The starting design was a 115-residue nanobody (VHH), modelled against a helical face of a bacterial GntR C-terminal domain-containing protein. It sat with all three CDRs and part of its framework touching the target. Every structure and binding outcome described here came from computation, and none from measurement.

Target sequence: MIGLVEPRQGDGTVVCDLSADSLVNPLATMLLRKRELVGELLDVRKMIEPPLAARAATHAAPEEIAYLEAILRRQREKVRSGELAIEEDSEFHYTIARAAKNSVVLKVLDVLMDLLRESRARSLQVEGRLQRSLAGHQRILNAIKRRDAAGAEAAMYQHVEEIEEIVLKKF

Starting design: QVQLVESGGGLVQAGGSLRLSCAASGFTVGNHYMAWYRQAPGKEREWVAAIFPKTGSTKYADSVKGRFTISRDNAKNTVYLQMNSLKPEDTAVYYCYVMRTLEYWGQGTQVTVSA

This is the structural model for those sequences.
Amino acid sequence: MIGLVEPRQGDGTVVCDLSADSLVNPLATMLLRKRELVGELLDVRKMIEPPLAARAATHAAPEEIAYLEAILRRQREKVRSGELAIEEDSEFHYTIARAAKNSVVLKVLDVLMDLLRESRARSLQVEGRLQRSLAGHQRILNAIKRRDAAGAEAAMYQHVEEIEEIVLKKF
Amino acid sequence: QVQLVESGGGLVQAGGSLRLSCAASGFTVGNHYMAWYRQAPGKEREWVAAIFPKTGSTKYADSVKGRFTISRDNAKNTVYLQMNSLKPEDTAVYYCYVMRTLEYWGQGTQVTVSA
């Protein structure tokens, strides 16, 4: 959105201070705000998802662990063929959240991932991002399989932090 | 090159103490999740204790809480496991672990606790 709107006849009018800097600054401010919003959303992921991974390490049924393994196999195959695997990325995180046995958190995570959808799709195209995502998911899954709640928490935190670095540098 | 070298294992009587050391090279210990795992004969490797990056907060398996203490010395780039009130059940090979882009394990050090 650029600058201020000068409405037509009959409409309510909002008049703001206009200058050359005002027109350029609103565009720069909007881009900065978008980057800040994405950063804040990723920060919420760092607050929520690491404890969910810890709970999954404790509570995940063998079937849920096998499902996570299947997701990771599909993700690896898509990475080999050059595909983004965004569905597999989402499914991995949702399955972990589901295994934590808290349905309210699933709804929160769903909203977060939807708000981040474009940023996630763009970041997955960064060279090396897909391989780092695979390595991150593998670390998380390994800790869950070992029933290591502390390790699962640490692995998820590191994973989201790696995503944050990539996403915010693309702005 | 990432390397983890454990030392300090040995034979000790029940009730005794040992301090394990994990000397690290190729990274800074304070910047990464580090942990001790152990593997008793015929059993799967199990998590024992961890120290988180930056904050240095620590977590312990229930079986060792109050008896074991994990710590790090950033100047020596070393992580320690102080093991007190040792029991025969603590007999295992103890492995140092670091989580970076990949996961790295030391070669392990044997701890044997005699009755």

Residues are numbered sequentially along each chain, without an antibody numbering scheme. At the middle of the site lay a patch of small target residues: Ala150, Gly151, Ala154 and Ala155. The binder's Tyr33, in CDR1, covered the first three and hydrogen-bonded to the Gly151 backbone. Phe52 in CDR2 rested on target Ala154, and Met99 in CDR3 lay across target Arg139, Ala154 and Ala155. From the framework, Trp47 leaned on target Asp148 and Ala150, while Tyr37 hydrogen-bonded to Arg146 and Asp148.

Two salt bridges joined the chains, binder Lys59 to target Glu153 and binder Glu103 to target Arg146. Glu103 also lay against target Arg139 and hydrogen-bonded to Asn142. In the same CDR3 loop, Arg100 and Thr101 used their backbones to hydrogen-bond to target Gln158 and Arg139, respectively. This design was the first baseline, meaning the best design so far, on which each trial was built and against which it was judged.

Trial 1 combined p.Tyr33Leu, p.Arg100Gln and p.Thr101Val. Once these edits were in the sequence, predicted affinity was far lower. The variant could not be placed reliably on the target, so its new contacts were unknown. Leucine lacks both the ring that had covered the small-residue patch and the hydroxyl available to the target's Gly151 backbone. The two CDR3 residues had bonded through their main chain, which glutamine and valine could in principle still do. The trial could not apportion the loss among the edits, and none was kept.

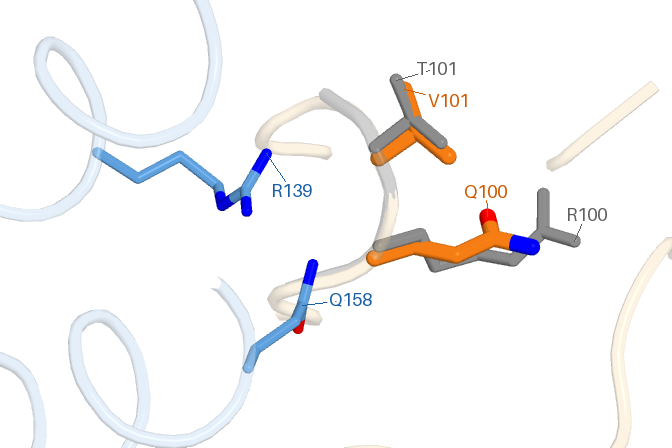
Close-up of p.Thr101Val and p.Arg100Gln laid onto the earlier design's pose, with old side chains in gray, new ones in orange, and target Arg139 and Gln158 in blue. Each close-up shows one of several predicted models, with close polar atoms joined by dashes; only those that persist from model to model count as bonds in the text.

Trial 2 made p.Tyr97Gly, at the base of CDR3. As a variant of the baseline, it was predicted to be a much weaker binder. Tyr97 had only grazed target Arg146, yet with glycine no dependable pose emerged. So slight a contact did not explain the result. Possibly the ring supported the nanobody's own structure, or glycine made the strand leading into CDR3 too flexible. The baseline stood.

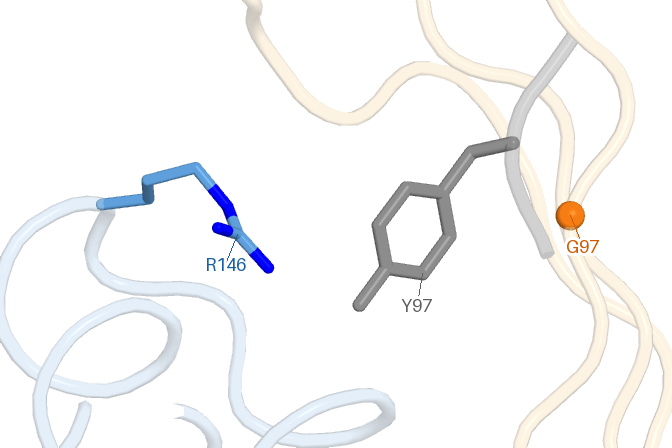
Close-up of p.Tyr97Gly with target Arg146.

Trial 3 paired p.Phe52Asn with p.Thr101Ile, and computed affinity was greatly diminished versus the baseline. The variant had no convincing placement. Asparagine put a small polar amide where a phenyl ring had met the methyl group of target Ala154, plausibly a poor exchange on a nonpolar surface. Isoleucine kept threonine's branched shape but dropped its hydroxyl, at a position whose backbone had bonded to target Arg139. Either edit could have been responsible, and both were discarded.

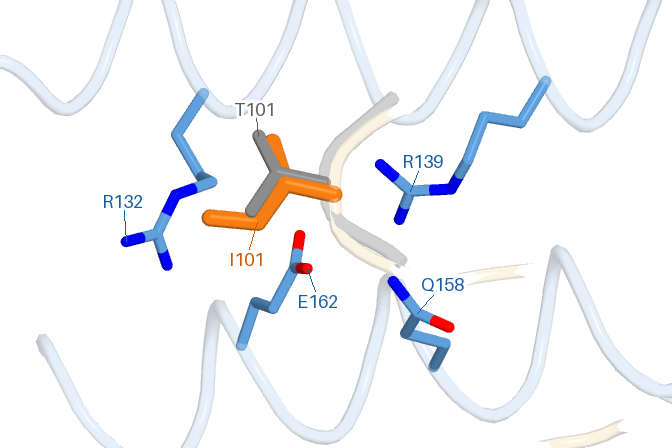
Close-up of p.Thr101Ile with target Arg132, Arg139, Gln158 and Glu162.

Trial 4 made p.Tyr33Met alone. Modelled binding after this edit was far worse than that of the baseline, and the pose was uncertain. Methionine is hydrophobic and flexible, but it offers neither a flat face to lay over target Ala150, Gly151 and Ala154 nor a hydroxyl for the Gly151 backbone. The result suggested that hydrophobicity alone was insufficient at this CDR1 position. Tyr33 stayed.

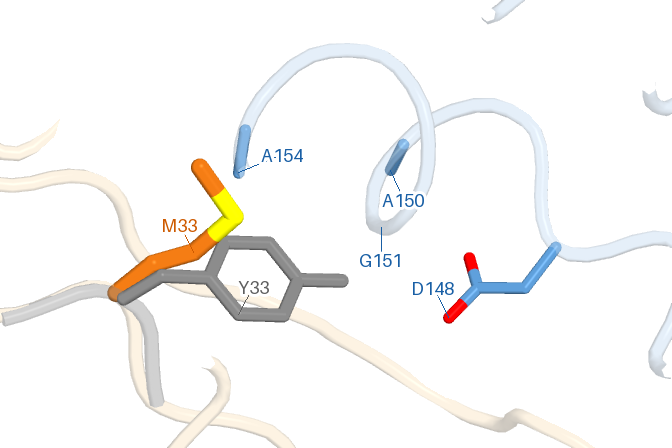
Close-up of p.Tyr33Met laid onto the earlier design's pose, with target Asp148, Ala150, Gly151 and Ala154.

Trial 5 assessed p.Tyr33Leu by itself; the binder was predicted to underperform the baseline by a wide margin. Again there was no trustworthy pose, and the edit was dropped. Glycine and alanine leave a helix surface shallow and its backbone accessible, which probably suited a long, flat tyrosine better than a short, branched leucine. This edit was enough to cause a loss like that in trial 1, although that did not show the other two edits there to be harmless.

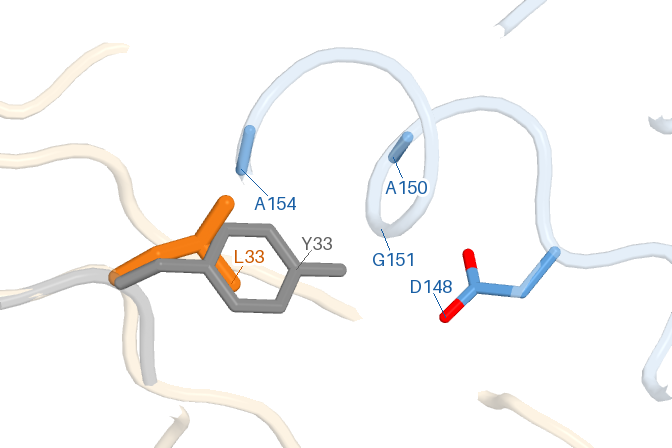
Close-up of p.Tyr33Leu laid onto the earlier design's pose, with target Asp148, Ala150, Gly151 and Ala154.

Trial 6 introduced p.Phe52Trp and p.Thr55Ser, both in CDR2. With these in the sequence, predicted affinity was higher. Trp52 rested on target Ala154 as phenylalanine had, and position 55 made no lasting target contact before or after. Elsewhere, binder Met99 gained contact with target Gln158, while binder Tyr33 stopped packing against Gly151. The broader indole ring may have covered the alanine more fully and shifted the fit a little, but its effect was not separated from that of the serine. Both edits entered the baseline.

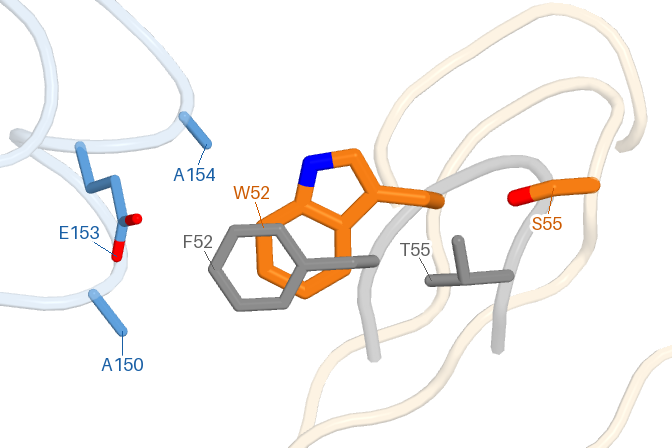
Close-up of p.Phe52Trp and p.Thr55Ser with target Ala150, Glu153 and Ala154.

Trial 7 combined p.Pro53Ala in CDR2 with p.Thr101Leu in CDR3. This variant of the new baseline was computed to be a weaker binder. Neither proline nor alanine at position 53 engaged the target consistently. Leu101 preserved the backbone hydrogen bond to target Arg139 and added a nonpolar contact with Ala135. These contacts did not account for the decline, a reminder that an added contact need not improve a design. Neither edit was carried forward from this trial.

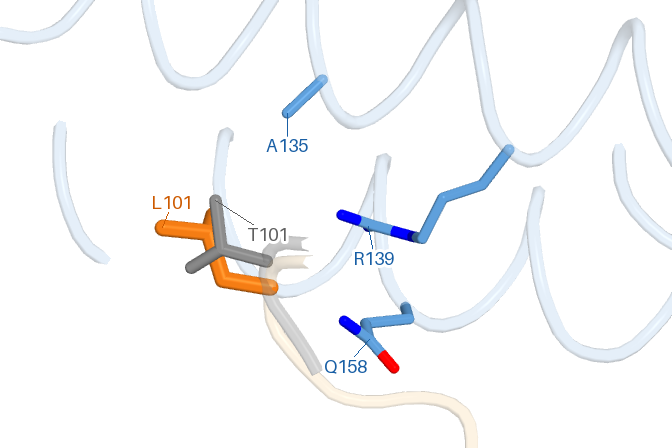
Close-up of p.Thr101Leu with target Ala135, Arg139 and Gln158.

Trial 8 isolated p.Thr101Leu, and predicted affinity was sharply diminished versus the baseline. Where Thr101 had held its backbone against target Arg139, the leucine variant found no reliable pose. Threonine may have helped shape the loop in this sequence context. Because the loss was larger than in trial 7, the comparison suggested that Ala53 had softened it there. The baseline was unchanged.

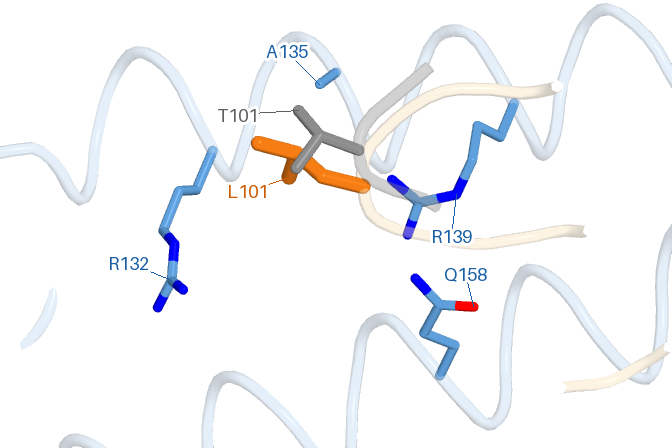
Close-up of p.Thr101Leu with target Arg132, Ala135, Arg139 and Gln158.

Trial 9 made p.Thr101Val and p.Glu103Tyr. Expected binding after these edits was worse than that of the baseline. The nanobody adopted a different pose, with Val101 against target Arg117 and Glu118, and Tyr103 against target Arg8. The old contacts of these positions with Arg139, Asn142 and Arg146 were gone. A neutral tyrosine cannot replace glutamate in a salt bridge, so losing that anchor may have released CDR3 from its site, though valine could also have contributed. The edits were set aside.

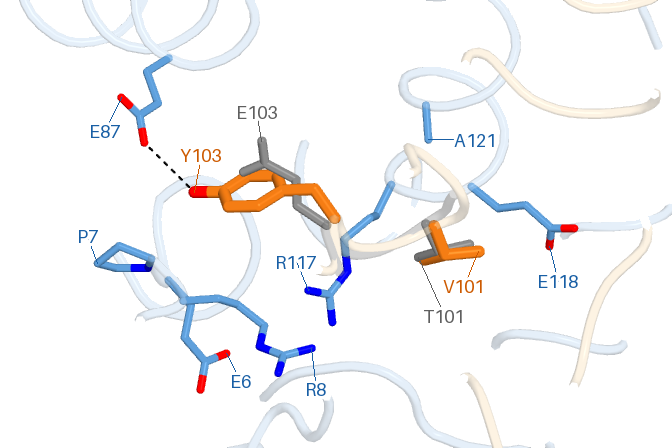
Close-up of p.Glu103Tyr and p.Thr101Val, with the old binder laid onto the new pose, near target residues including Arg8, Arg117 and Glu118.

Trial 10 assessed p.His32Ala, p.Arg100Leu and p.Thr101Leu together; the binder outperformed the baseline in the prediction. Position 32 in CDR1 had no persistent target contact in either form. The backbone of Arg100 had been hydrogen-bonded to target Arg139 and Gln158, whereas Leu100 only brushed them. Leu101 kept its backbone bond to Arg139 and lay against both Arg132 and Ala135 of the target, where an arginine's aliphatic stem and an alanine's methyl group can accommodate a nonpolar side chain.

The leucine that had been so costly alone was thus part of an improvement. Removing the binder's positive charge near two target arginines may have helped, or Ala32 may have given the loop room to settle, but neither change was tested separately. All three edits joined the baseline.

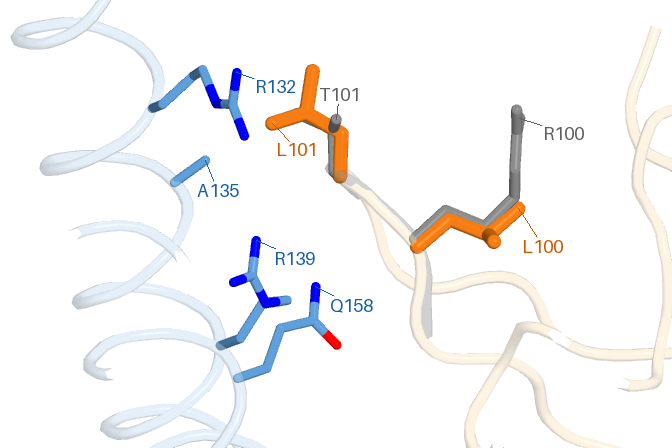
Close-up of p.Thr101Leu and p.Arg100Leu with target Arg132, Ala135, Arg139 and Gln158.

Trial 11 paired p.Lys59Arg with p.Glu103Asp. Once they were in place, computed affinity was far lower, and no credible pose remained. Both edits preserved charge while altering the geometry of a salt-bridge partner. Arginine presents a bulkier group than the lysine that had paired with target Glu153. Aspartate is one methylene shorter than the glutamate that had lain along target Arg139 and reached Asn142 and Arg146. Shape or reach therefore seemed to matter at one or both positions, and the baseline kept its original pair.

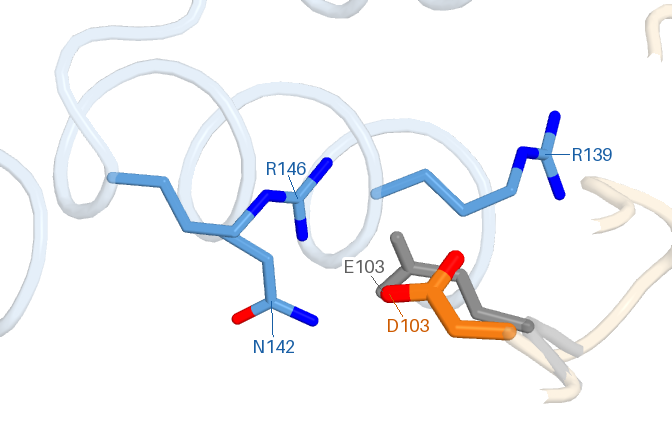
Close-up of p.Glu103Asp laid onto the earlier design's pose, with target Arg139, Asn142 and Arg146.

Trial 12 made p.Pro53Ala alone. As a variant of the baseline, it was predicted to be a stronger binder. Neither residue held a steady contact with the target, so direct contacts offered no explanation. Proline restricts the backbone, and replacing it may have let CDR2 seat the neighbouring Trp52 more comfortably. That reading agreed with the difference between trials 7 and 8. Ala53 was carried forward.

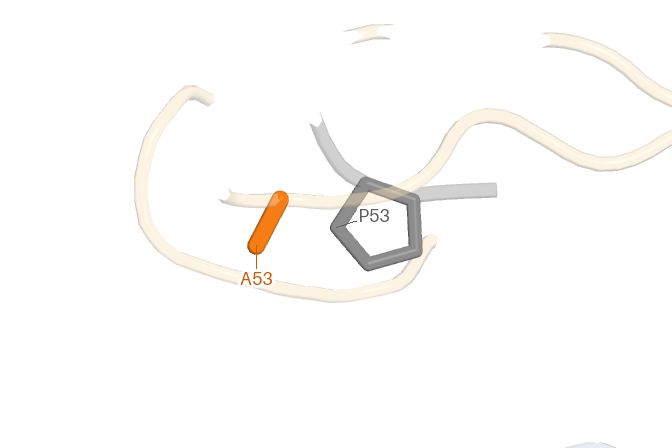
Close-up of p.Pro53Ala, with no target residue near enough to be drawn.

Trial 13 combined p.Tyr33Thr and p.Leu100Tyr, and modelled affinity was greatly diminished versus the baseline. In that baseline, Tyr33 lay on target Ala154 and the Leu100 backbone hydrogen-bonded to target Arg139. The variant could not be positioned with confidence. Threonine was probably too short to stand in for the ring, in keeping with the earlier losses at position 33, although the added bulk at position 100 might also have interfered. Neither edit was kept.

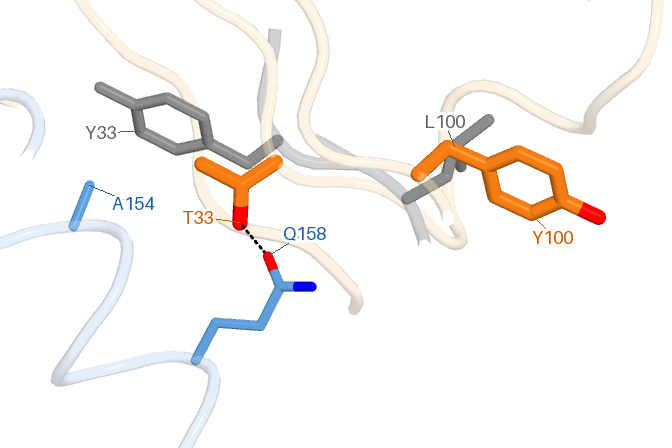
Close-up of p.Tyr33Thr and p.Leu100Tyr with target Ala154 and Gln158.

Trial 14 made p.Trp52Ile and p.Leu100Tyr. Predicted binding afterwards was far worse than that of the baseline. Trp52 had by now been spanning target Ala154 and Tyr157, but Ile52 merely skimmed Ala150. Tyr100 lost the backbone bond to target Arg139 and made no stable contact in its place.

The disturbance spread across the interface. Binder Trp47 left target Ala150, Lys59 lost its salt bridge to Glu153, and Met99 came away from Gln158. Binder Tyr33 gained contact with target Ala150 and hydrogen bonds to Asp148 and the Gly151 backbone, which did not compensate. A need for an aromatic ring at position 52 would fit this result and trial 3, but both included a second edit. The baseline held.

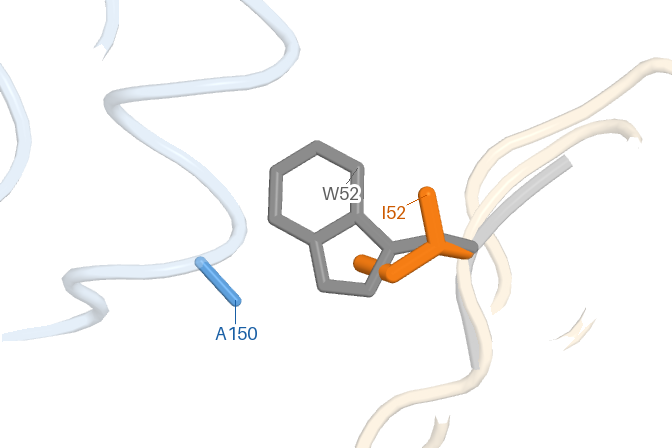
Close-up of p.Trp52Ile, with the old binder laid onto the new pose, beside target Ala150.

Trial 15 assessed p.Tyr33Asn; the binder was computed to underperform the baseline badly, and its placement was unresolved. Asparagine can form hydrogen bonds, but it lacks the reach and the broad nonpolar face with which tyrosine had covered target Ala154. A small polar residue had now failed alone, as had two nonpolar ones, which pointed to the size and shape of tyrosine as the likely requirement. The edit was dropped.

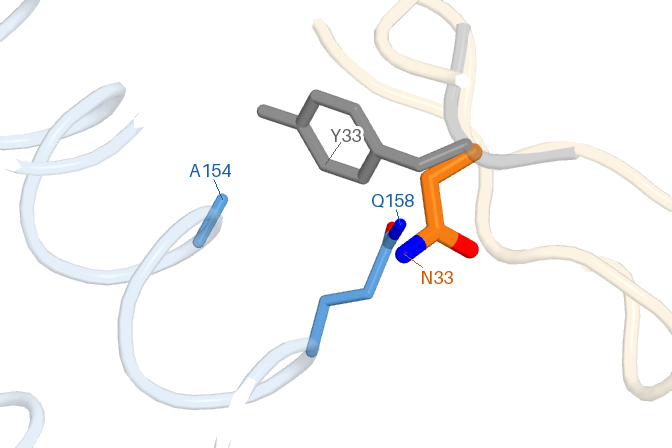
Close-up of p.Tyr33Asn laid onto the earlier design's pose, with target Ala154 and Gln158.

Trial 16 introduced p.Met99Tyr, p.Leu101Trp and p.Glu103Trp into CDR3. With all three in the sequence, predicted affinity was far lower, and there was no dependable pose. Flexible Met99 had fitted among target Arg139, Ala154, Ala155 and Gln158, while Leu101 had rested on Arg132 and Ala135. Large, rigid rings may have crowded those spaces, and Trp103 removed the charge that had paired with target Arg146. The individual effects could not be separated, and none of the edits was kept.

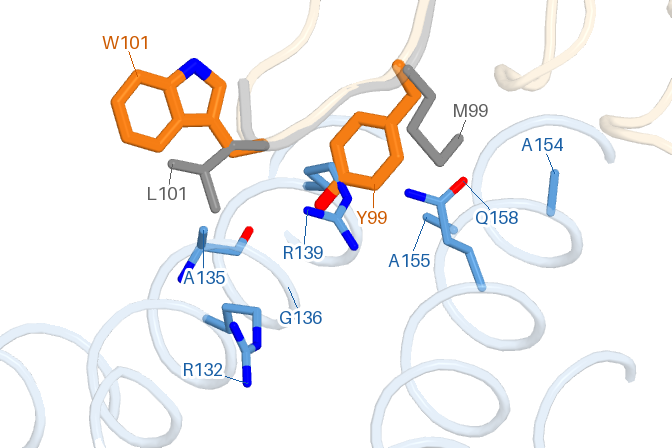
Close-up of p.Met99Tyr and p.Leu101Trp laid onto the earlier design's pose, with target residues including Arg132, Ala135, Arg139, Ala154 and Gln158.

The best design overall was the baseline set in trial 12, which carried p.His32Ala, p.Phe52Trp, p.Pro53Ala, p.Thr55Ser, p.Arg100Leu and p.Thr101Leu. It was predicted to bind far better than the starting design, and its interface was modelled with confidence. Two unedited binder residues also made contacts absent at the start: Lys54 formed a salt bridge with target Glu165, and framework Trp105 lay against target Arg146.

Final design: QVQLVESGGGLVQAGGSLRLSCAASGFTVGNAYMAWYRQAPGKEREWVAAIWAKSGSTKYADSVKGRFTISRDNAKNTVYLQMNSLKPEDTAVYYCYVMLLLEYWGQGTQVTVSA

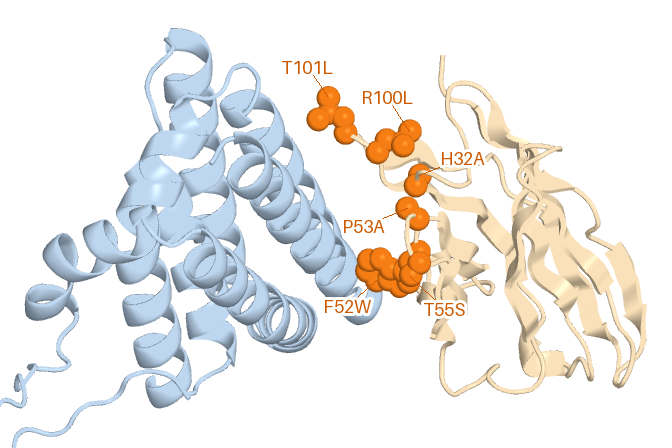
The whole final complex, with the target in pale blue, the binder in pale orange, and side chains that differ from the start as orange spheres.

Against this target, the predictions favored broad aromatic side chains over the shallow patch around its Ala154. The clearest case was binder Tyr33, where leucine, methionine and asparagine each caused a large loss alone. The best design placed Trp52 on the same patch and a flexible Met99 between the target's helices, with framework Tyr37, Trp47 and Trp105 extending the contact. Around that centre, the predictions favored complementary charges: binder Lys54 and Lys59 facing target Glu165 and Glu153, and a full-length Glu103 reaching Asn142 and Arg146.

The favored CDR3 kept its backbone bonded to target Arg139, and leucine at binder position 101 was part of a gain only alongside Ala32 and Leu100. Alanine was preferred to proline at position 53 despite making no steady contact. The changes to avoid, by these predictions, were replacing Tyr33 or reducing Tyr97 to glycine. On the weaker evidence of combined edits, they also included a nonaromatic residue at position 52, new aromatic bulk at positions 99, 100, 101 or 103, and even charge-preserving swaps in the Lys59 and Glu103 salt bridges.